Q: What is the target, and where does the binder sit?

A: It is a DUF7344 domain-containing protein from Haloferacaceae, possibly just one domain of it. The binder, a nanobody, covers a mostly helical site that mixes charged and nonpolar side chains. All structures and binding outcomes here are computed predictions, not measurements.

Q: Here are the sequences, each numbered sequentially along its chain.

Target: MIIMTDPDRHWSEMDSHGNEVSLDVTFDLLRSRRRRYILRYLTHHSDTIELQELADQLVACEETPLDDRERLVTSLYHVHLPKLADSGVVTFYPEQRLVEPEATADALLPYLALAANDDVQTDEFSPGCESGVG

Starting nanobody and first baseline: QVQLQESGGGLVQPGGSLRLSCAASGFTISNYAMYWVRQAPEKGLEWVSTIMGRRGSTYYKESVKGRFTVSRDNAKNTLYLQMNSLKPEDAAQYYCATYDDNSDDFEIEYRGQGTQVTVSS

What's the likely effect of Arg55Ser in CDR2 together with Asp104Ile in CDR3?

A: The binder's Arg55 hydrogen-bonds with target Asp86, while its Asp104 lies against target Arg34 and forms a backbone hydrogen bond there. Likely a large loss in binding. The variant has no reliable bound arrangement, and the effects of its two replacements can't be separated.

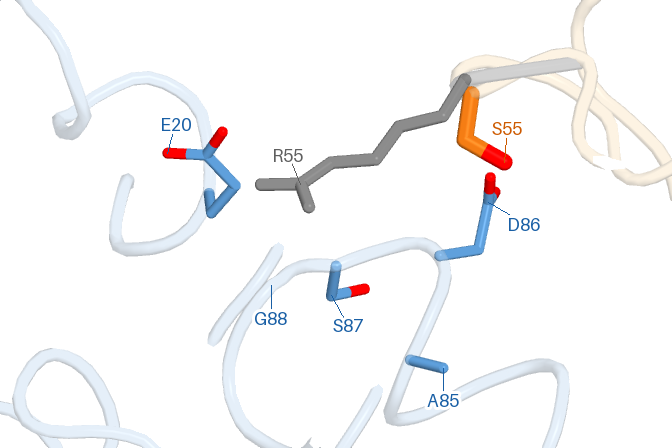
Arg55Ser overlaid on the baseline pose near target Ala85, Asp86 and Ser87, with the old side chain gray, the new one orange and target residues blue. Throughout, dashed lines are the polar contacts of just the one model drawn; the discussion ignores those that don't recur across predictions.

Q: Is Phe106Ser beneficial, detrimental or neutral?

A: Phe106, in CDR3, rests against target Thr74, His78 and Val79. The prediction is strongly detrimental. No convincing complex forms, probably because serine is too small and polar to cover that patch.

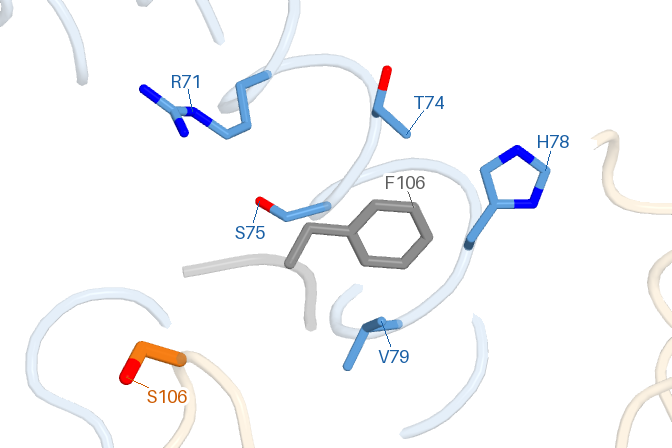
Phe106Ser overlaid on the baseline pose, with target Thr74, His78 and Val79.

Q: Would you rate Asp101Thr as positive, negative or null for predicted affinity?

A: Asp101, in CDR3, forms a salt bridge with target Lys83 and a backbone hydrogen bond with target Arg35. Null, most likely, so the baseline stays. Threonine gives up both but makes a backbone hydrogen bond to target Arg31, which may compensate.

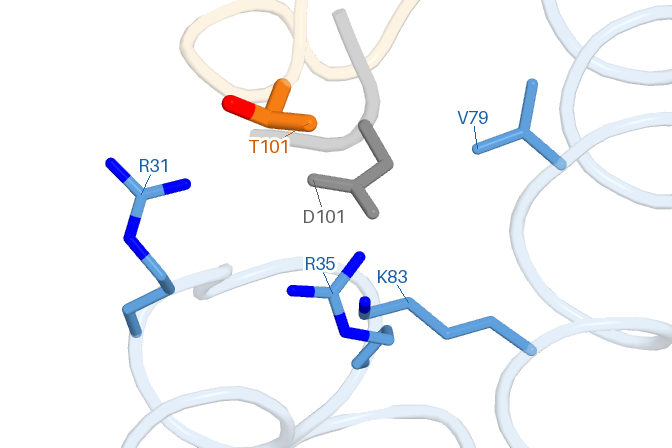
Asp101Thr beside target Arg31, Arg35 and Lys83.

Q: Which is predicted to bind more strongly, the baseline or a variant with Arg54Asn and Arg55Lys?

A: Both CDR2 arginines contact and hydrogen-bond to target Asp86, and Arg54 also reaches target Val25. The variant is predicted to be stronger and becomes the baseline. Its new residues only graze the target, but binder Ser57 now settles against Asp86 with a backbone hydrogen bond. The loop may sit better, though neither replacement can be credited alone.

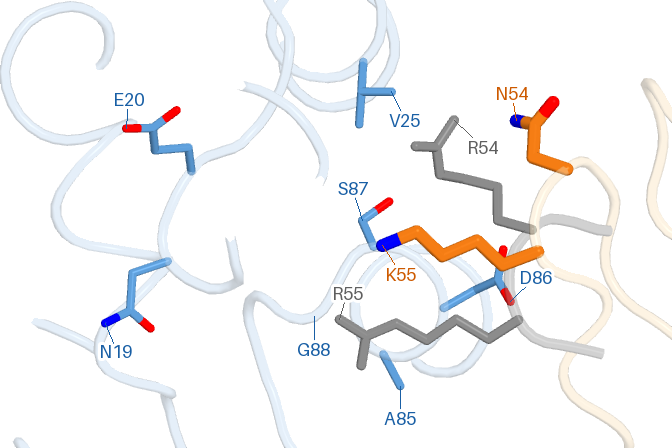
Arg54Asn and Arg55Lys near target Val25, Asp86 and Ser87.

Q: Say we put Tyr59Ile and Asp105Gln into that baseline. Gain, loss or no real change?

A: Tyr59, in CDR2, lies against target Pro82 and Pro94, and Asp105, in CDR3, forms a salt bridge with target Arg34. A large predicted loss. The binder can't be placed with confidence. Removing a ring that suits prolines, removing the charge pair, or both could be responsible.

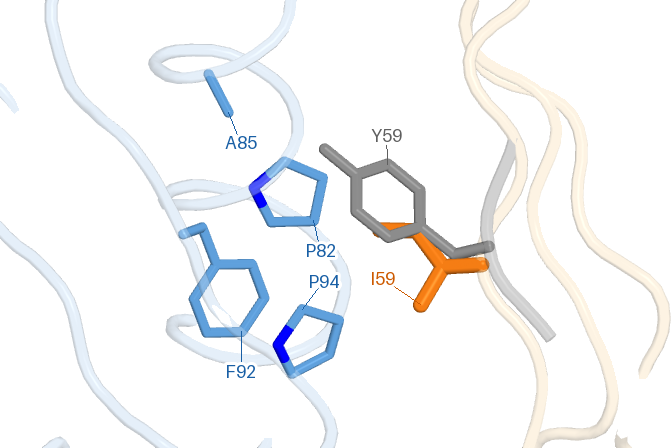
Tyr59Ile with target Pro82, Phe92 and Pro94.

Q: What's the likely effect of Met52Tyr?

A: Met52, in CDR2, fits against target Pro82, Lys83 and Asp86. Likely a large loss in binding. No dependable complex emerges, perhaps because a rigid ring can't follow the surface as flexible methionine does.

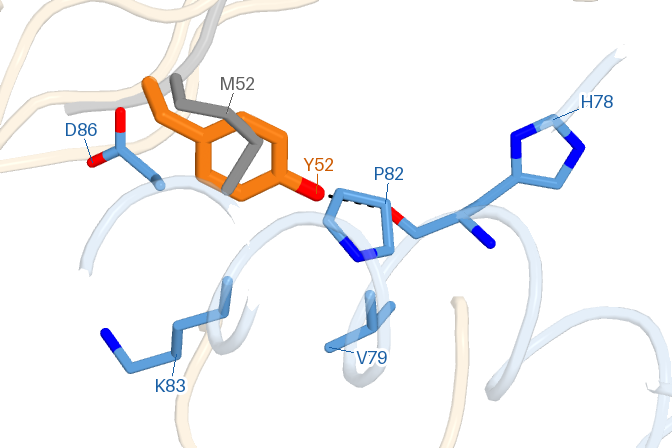
Met52Tyr with target Pro82, Lys83 and Asp86.

Q: Which label fits Asp104Gln: beneficial, detrimental or neutral?

A: In this baseline, Asp104 hydrogen-bonds to target Ser32 and nestles against target Arg34 and His80, with backbone hydrogen bonds to both. Detrimental, by a wide predicted margin. The variant has no clear binding position. Glutamine is polar but longer and uncharged, so a short acid may be what fits beside Arg34.

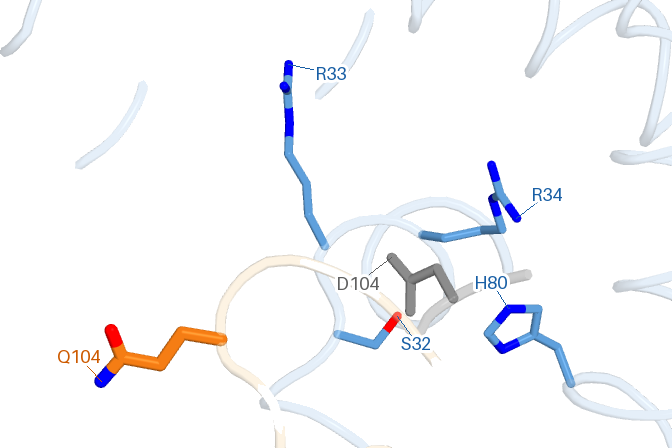
Asp104Gln overlaid on the baseline pose, with target Ser32, Arg34 and His80.

Q: And Asp104Met: positive, negative or null for modelled affinity?

A: This replaces the same aspartate, next to target Ser32, Arg34 and His80. Strongly negative, most likely. The complex is again uncertain, and a long nonpolar chain is presumably a poor match for this polar spot.

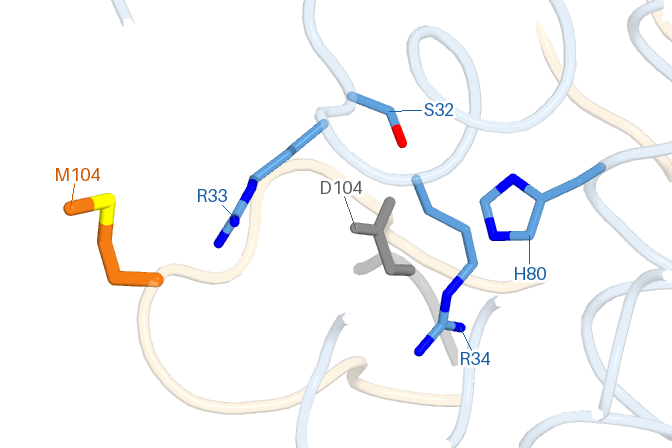
Asp104Met overlaid on the baseline pose, with target Ser32, Arg34 and His80.

Q: How does Phe106Met rank against the baseline?

A: Here Phe106 covers target Thr74, Ser75, His78 and Val79. The baseline is predicted to bind far more strongly. Methionine keeps most of those neighbors and reaches target Arg71, but loses His78. Binder Asp101 also loses a salt bridge to target Arg31, and binder Asn102 shifts its hydrogen bond from Arg31 to target Arg35. The ring may both engage His78 and hold CDR3 in position.

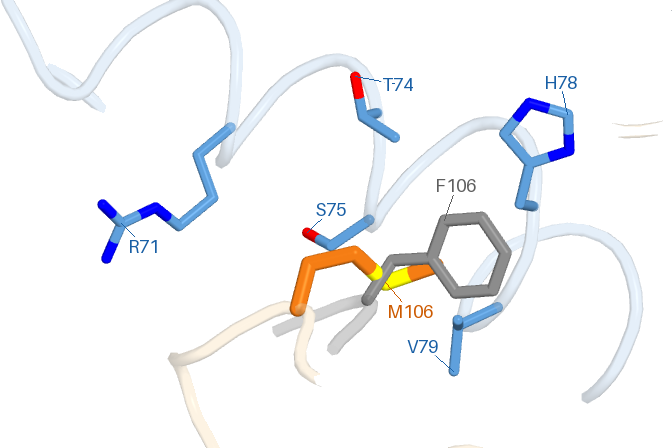
Phe106Met among target Arg71, Thr74, Ser75, His78 and Val79.

Q: Suppose the binder carries Asp101Val. Gain, loss or no real change?

A: Asp101 now forms salt bridges with target Arg31 and Lys83 and a backbone hydrogen bond to Arg31, though it sits near the like charge of target Asp28. A large computed loss. Valine only brushes Arg31, and binder Ser57 no longer rests against target Asp86. Similarly shaped threonine is tolerated in the starting design, so charge alone may not explain this. Polarity, the backbone hydrogen bond or the different baseline could matter.

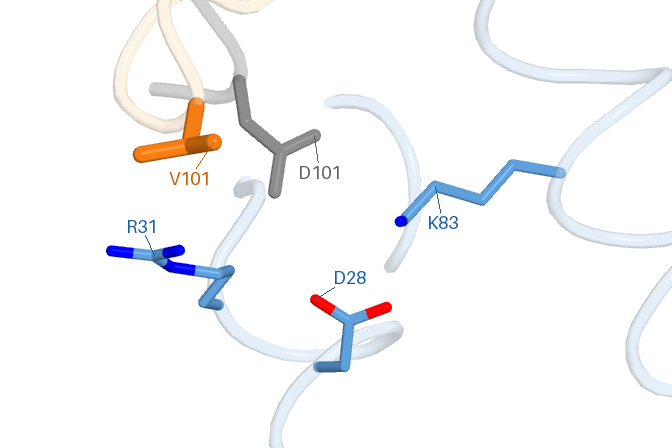
Asp101Val with target Asp28, Arg31 and Lys83.

Q: What is Met52Trp likely to do?

A: Met52 still touches target Pro82, Lys83 and Asp86. A large loss in binding is expected. Tryptophan keeps those contacts and adds target Val79, and binder Asp104 gains a backbone hydrogen bond to target Ser75. However, binder Ser57 loses its hold on Asp86. The bulky ring may displace that part of CDR2, costing more than the added contacts repay.

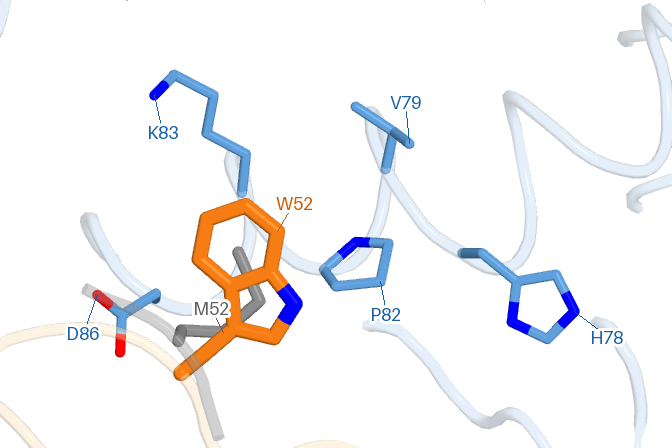
Met52Trp with target Val79, Pro82, Lys83 and Asp86.

Q: Would you call Phe106Gln beneficial, detrimental or neutral?

A: This removes the ring lying on target Thr74, Ser75, His78 and Val79. Severely detrimental, by prediction. No trustworthy bound arrangement appears. Glutamine reaches farther than serine, but seemingly can't stand in for a flat, nonpolar face either.

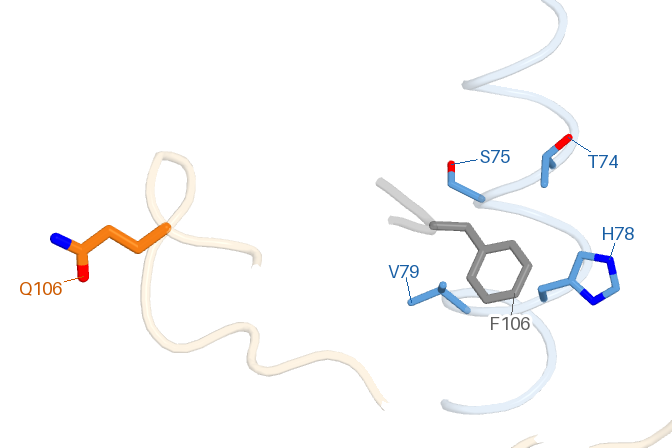
Phe106Gln overlaid on the baseline pose, with target Thr74, Ser75, His78 and Val79.

Q: How do you rate Asn54Tyr for expected affinity: positive, negative or null?

A: Asn54, in CDR2, makes only glancing contact with target Asp86. Positive, most likely, and this variant becomes the baseline. Tyrosine lies against target Val25 and Ser87 and forms a backbone hydrogen bond to Asp86. Its ring probably supplies the reach to nonpolar Val25 that the starting arginine has and asparagine lacks.

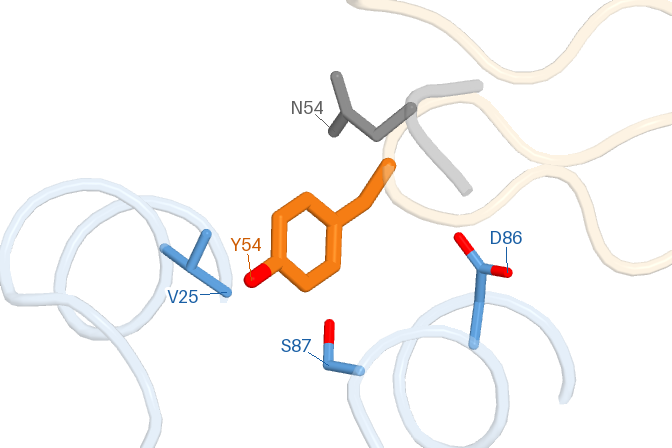
Asn54Tyr with target Val25, Asp86 and Ser87.

Q: Which is expected to bind more strongly, that baseline or a variant with Met52His and Phe106Asn?

A: Met52 meets target Pro82, Lys83 and Asp86, while Phe106 meets target Thr74, His78 and Val79. The baseline is predicted to be far stronger. The variant can't be positioned reliably. Both nonpolar contacts become more polar at once, so either replacement or both may be the cause.

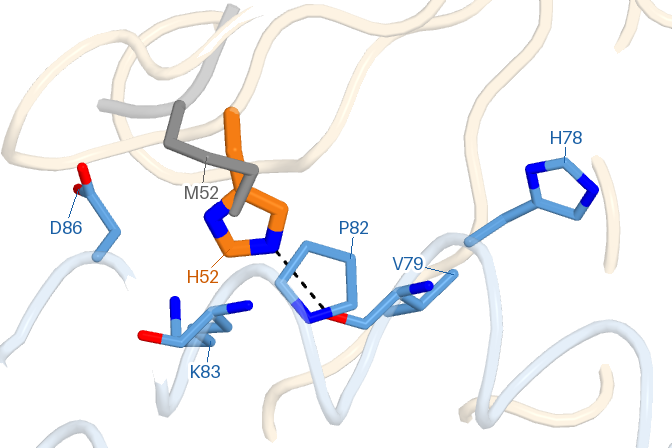
Met52His with target Pro82, Lys83 and Asp86.

Q: Say we introduce Tyr99Arg. Gain, loss or no real change?

A: Tyr99, in CDR3, leans on target Val79. A predicted gain, and the replacement is kept. Arginine touches the same valine, while binder Tyr35 loses its hydrogen bond to the backbone of target His78. These contacts don't explain the improvement.

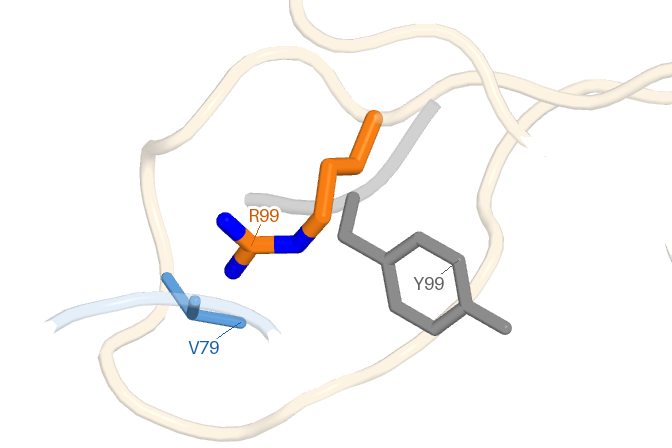
Tyr99Arg beside target Val79.

Q: Which design is best overall?

A: The one that differs from the start by Arg54Tyr, Arg55Lys and Tyr99Arg. It is predicted to bind far better than the start, with a confidently modelled interface.

Its sequence: QVQLQESGGGLVQPGGSLRLSCAASGFTISNYAMYWVRQAPEKGLEWVSTIMGYKGSTYYKESVKGRFTVSRDNAKNTLYLQMNSLKPEDAAQYYCATRDDNSDDFEIEYRGQGTQVTVSS

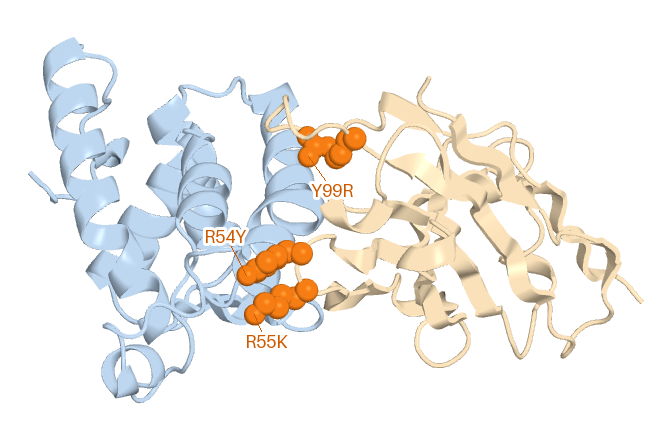
The whole final complex, with the target pale blue, the binder pale orange and the side chains that differ from the start as orange spheres.

Q: So what does this target want from a binder?

A: The predictions favor closely fitted nonpolar contacts surrounded by polar ones. On the binder, that means aromatic Phe106 against target Thr74, His78 and Val79, and slim, flexible Met52 against target Pro82, Lys83 and Asp86. CDR2 residues 54 to 57 gather around Asp86 with backbone hydrogen bonds, and do best with tyrosine at 54 and lysine at 55.

In CDR3, the predictions favor arginine over tyrosine at 99, and acids facing the target's basic residues. Short Asp104 fits beside target Ser32, Arg34 and His80. Asp101 pairs with target Arg31 and Lys83, although threonine does about as well there in the starting design. Binder Asp105, paired with target Arg34, and binder Tyr59, on the target's prolines, look worth keeping, though they are only replaced together. In the framework, Trp47 contacts target Tyr77 and His78, and Lys65 pairs with target Glu95, but no variant tests either.

The predictions argue against giving up the ring at 106, putting bulky rings at 52, using longer uncharged side chains at 104, or placing valine at 101.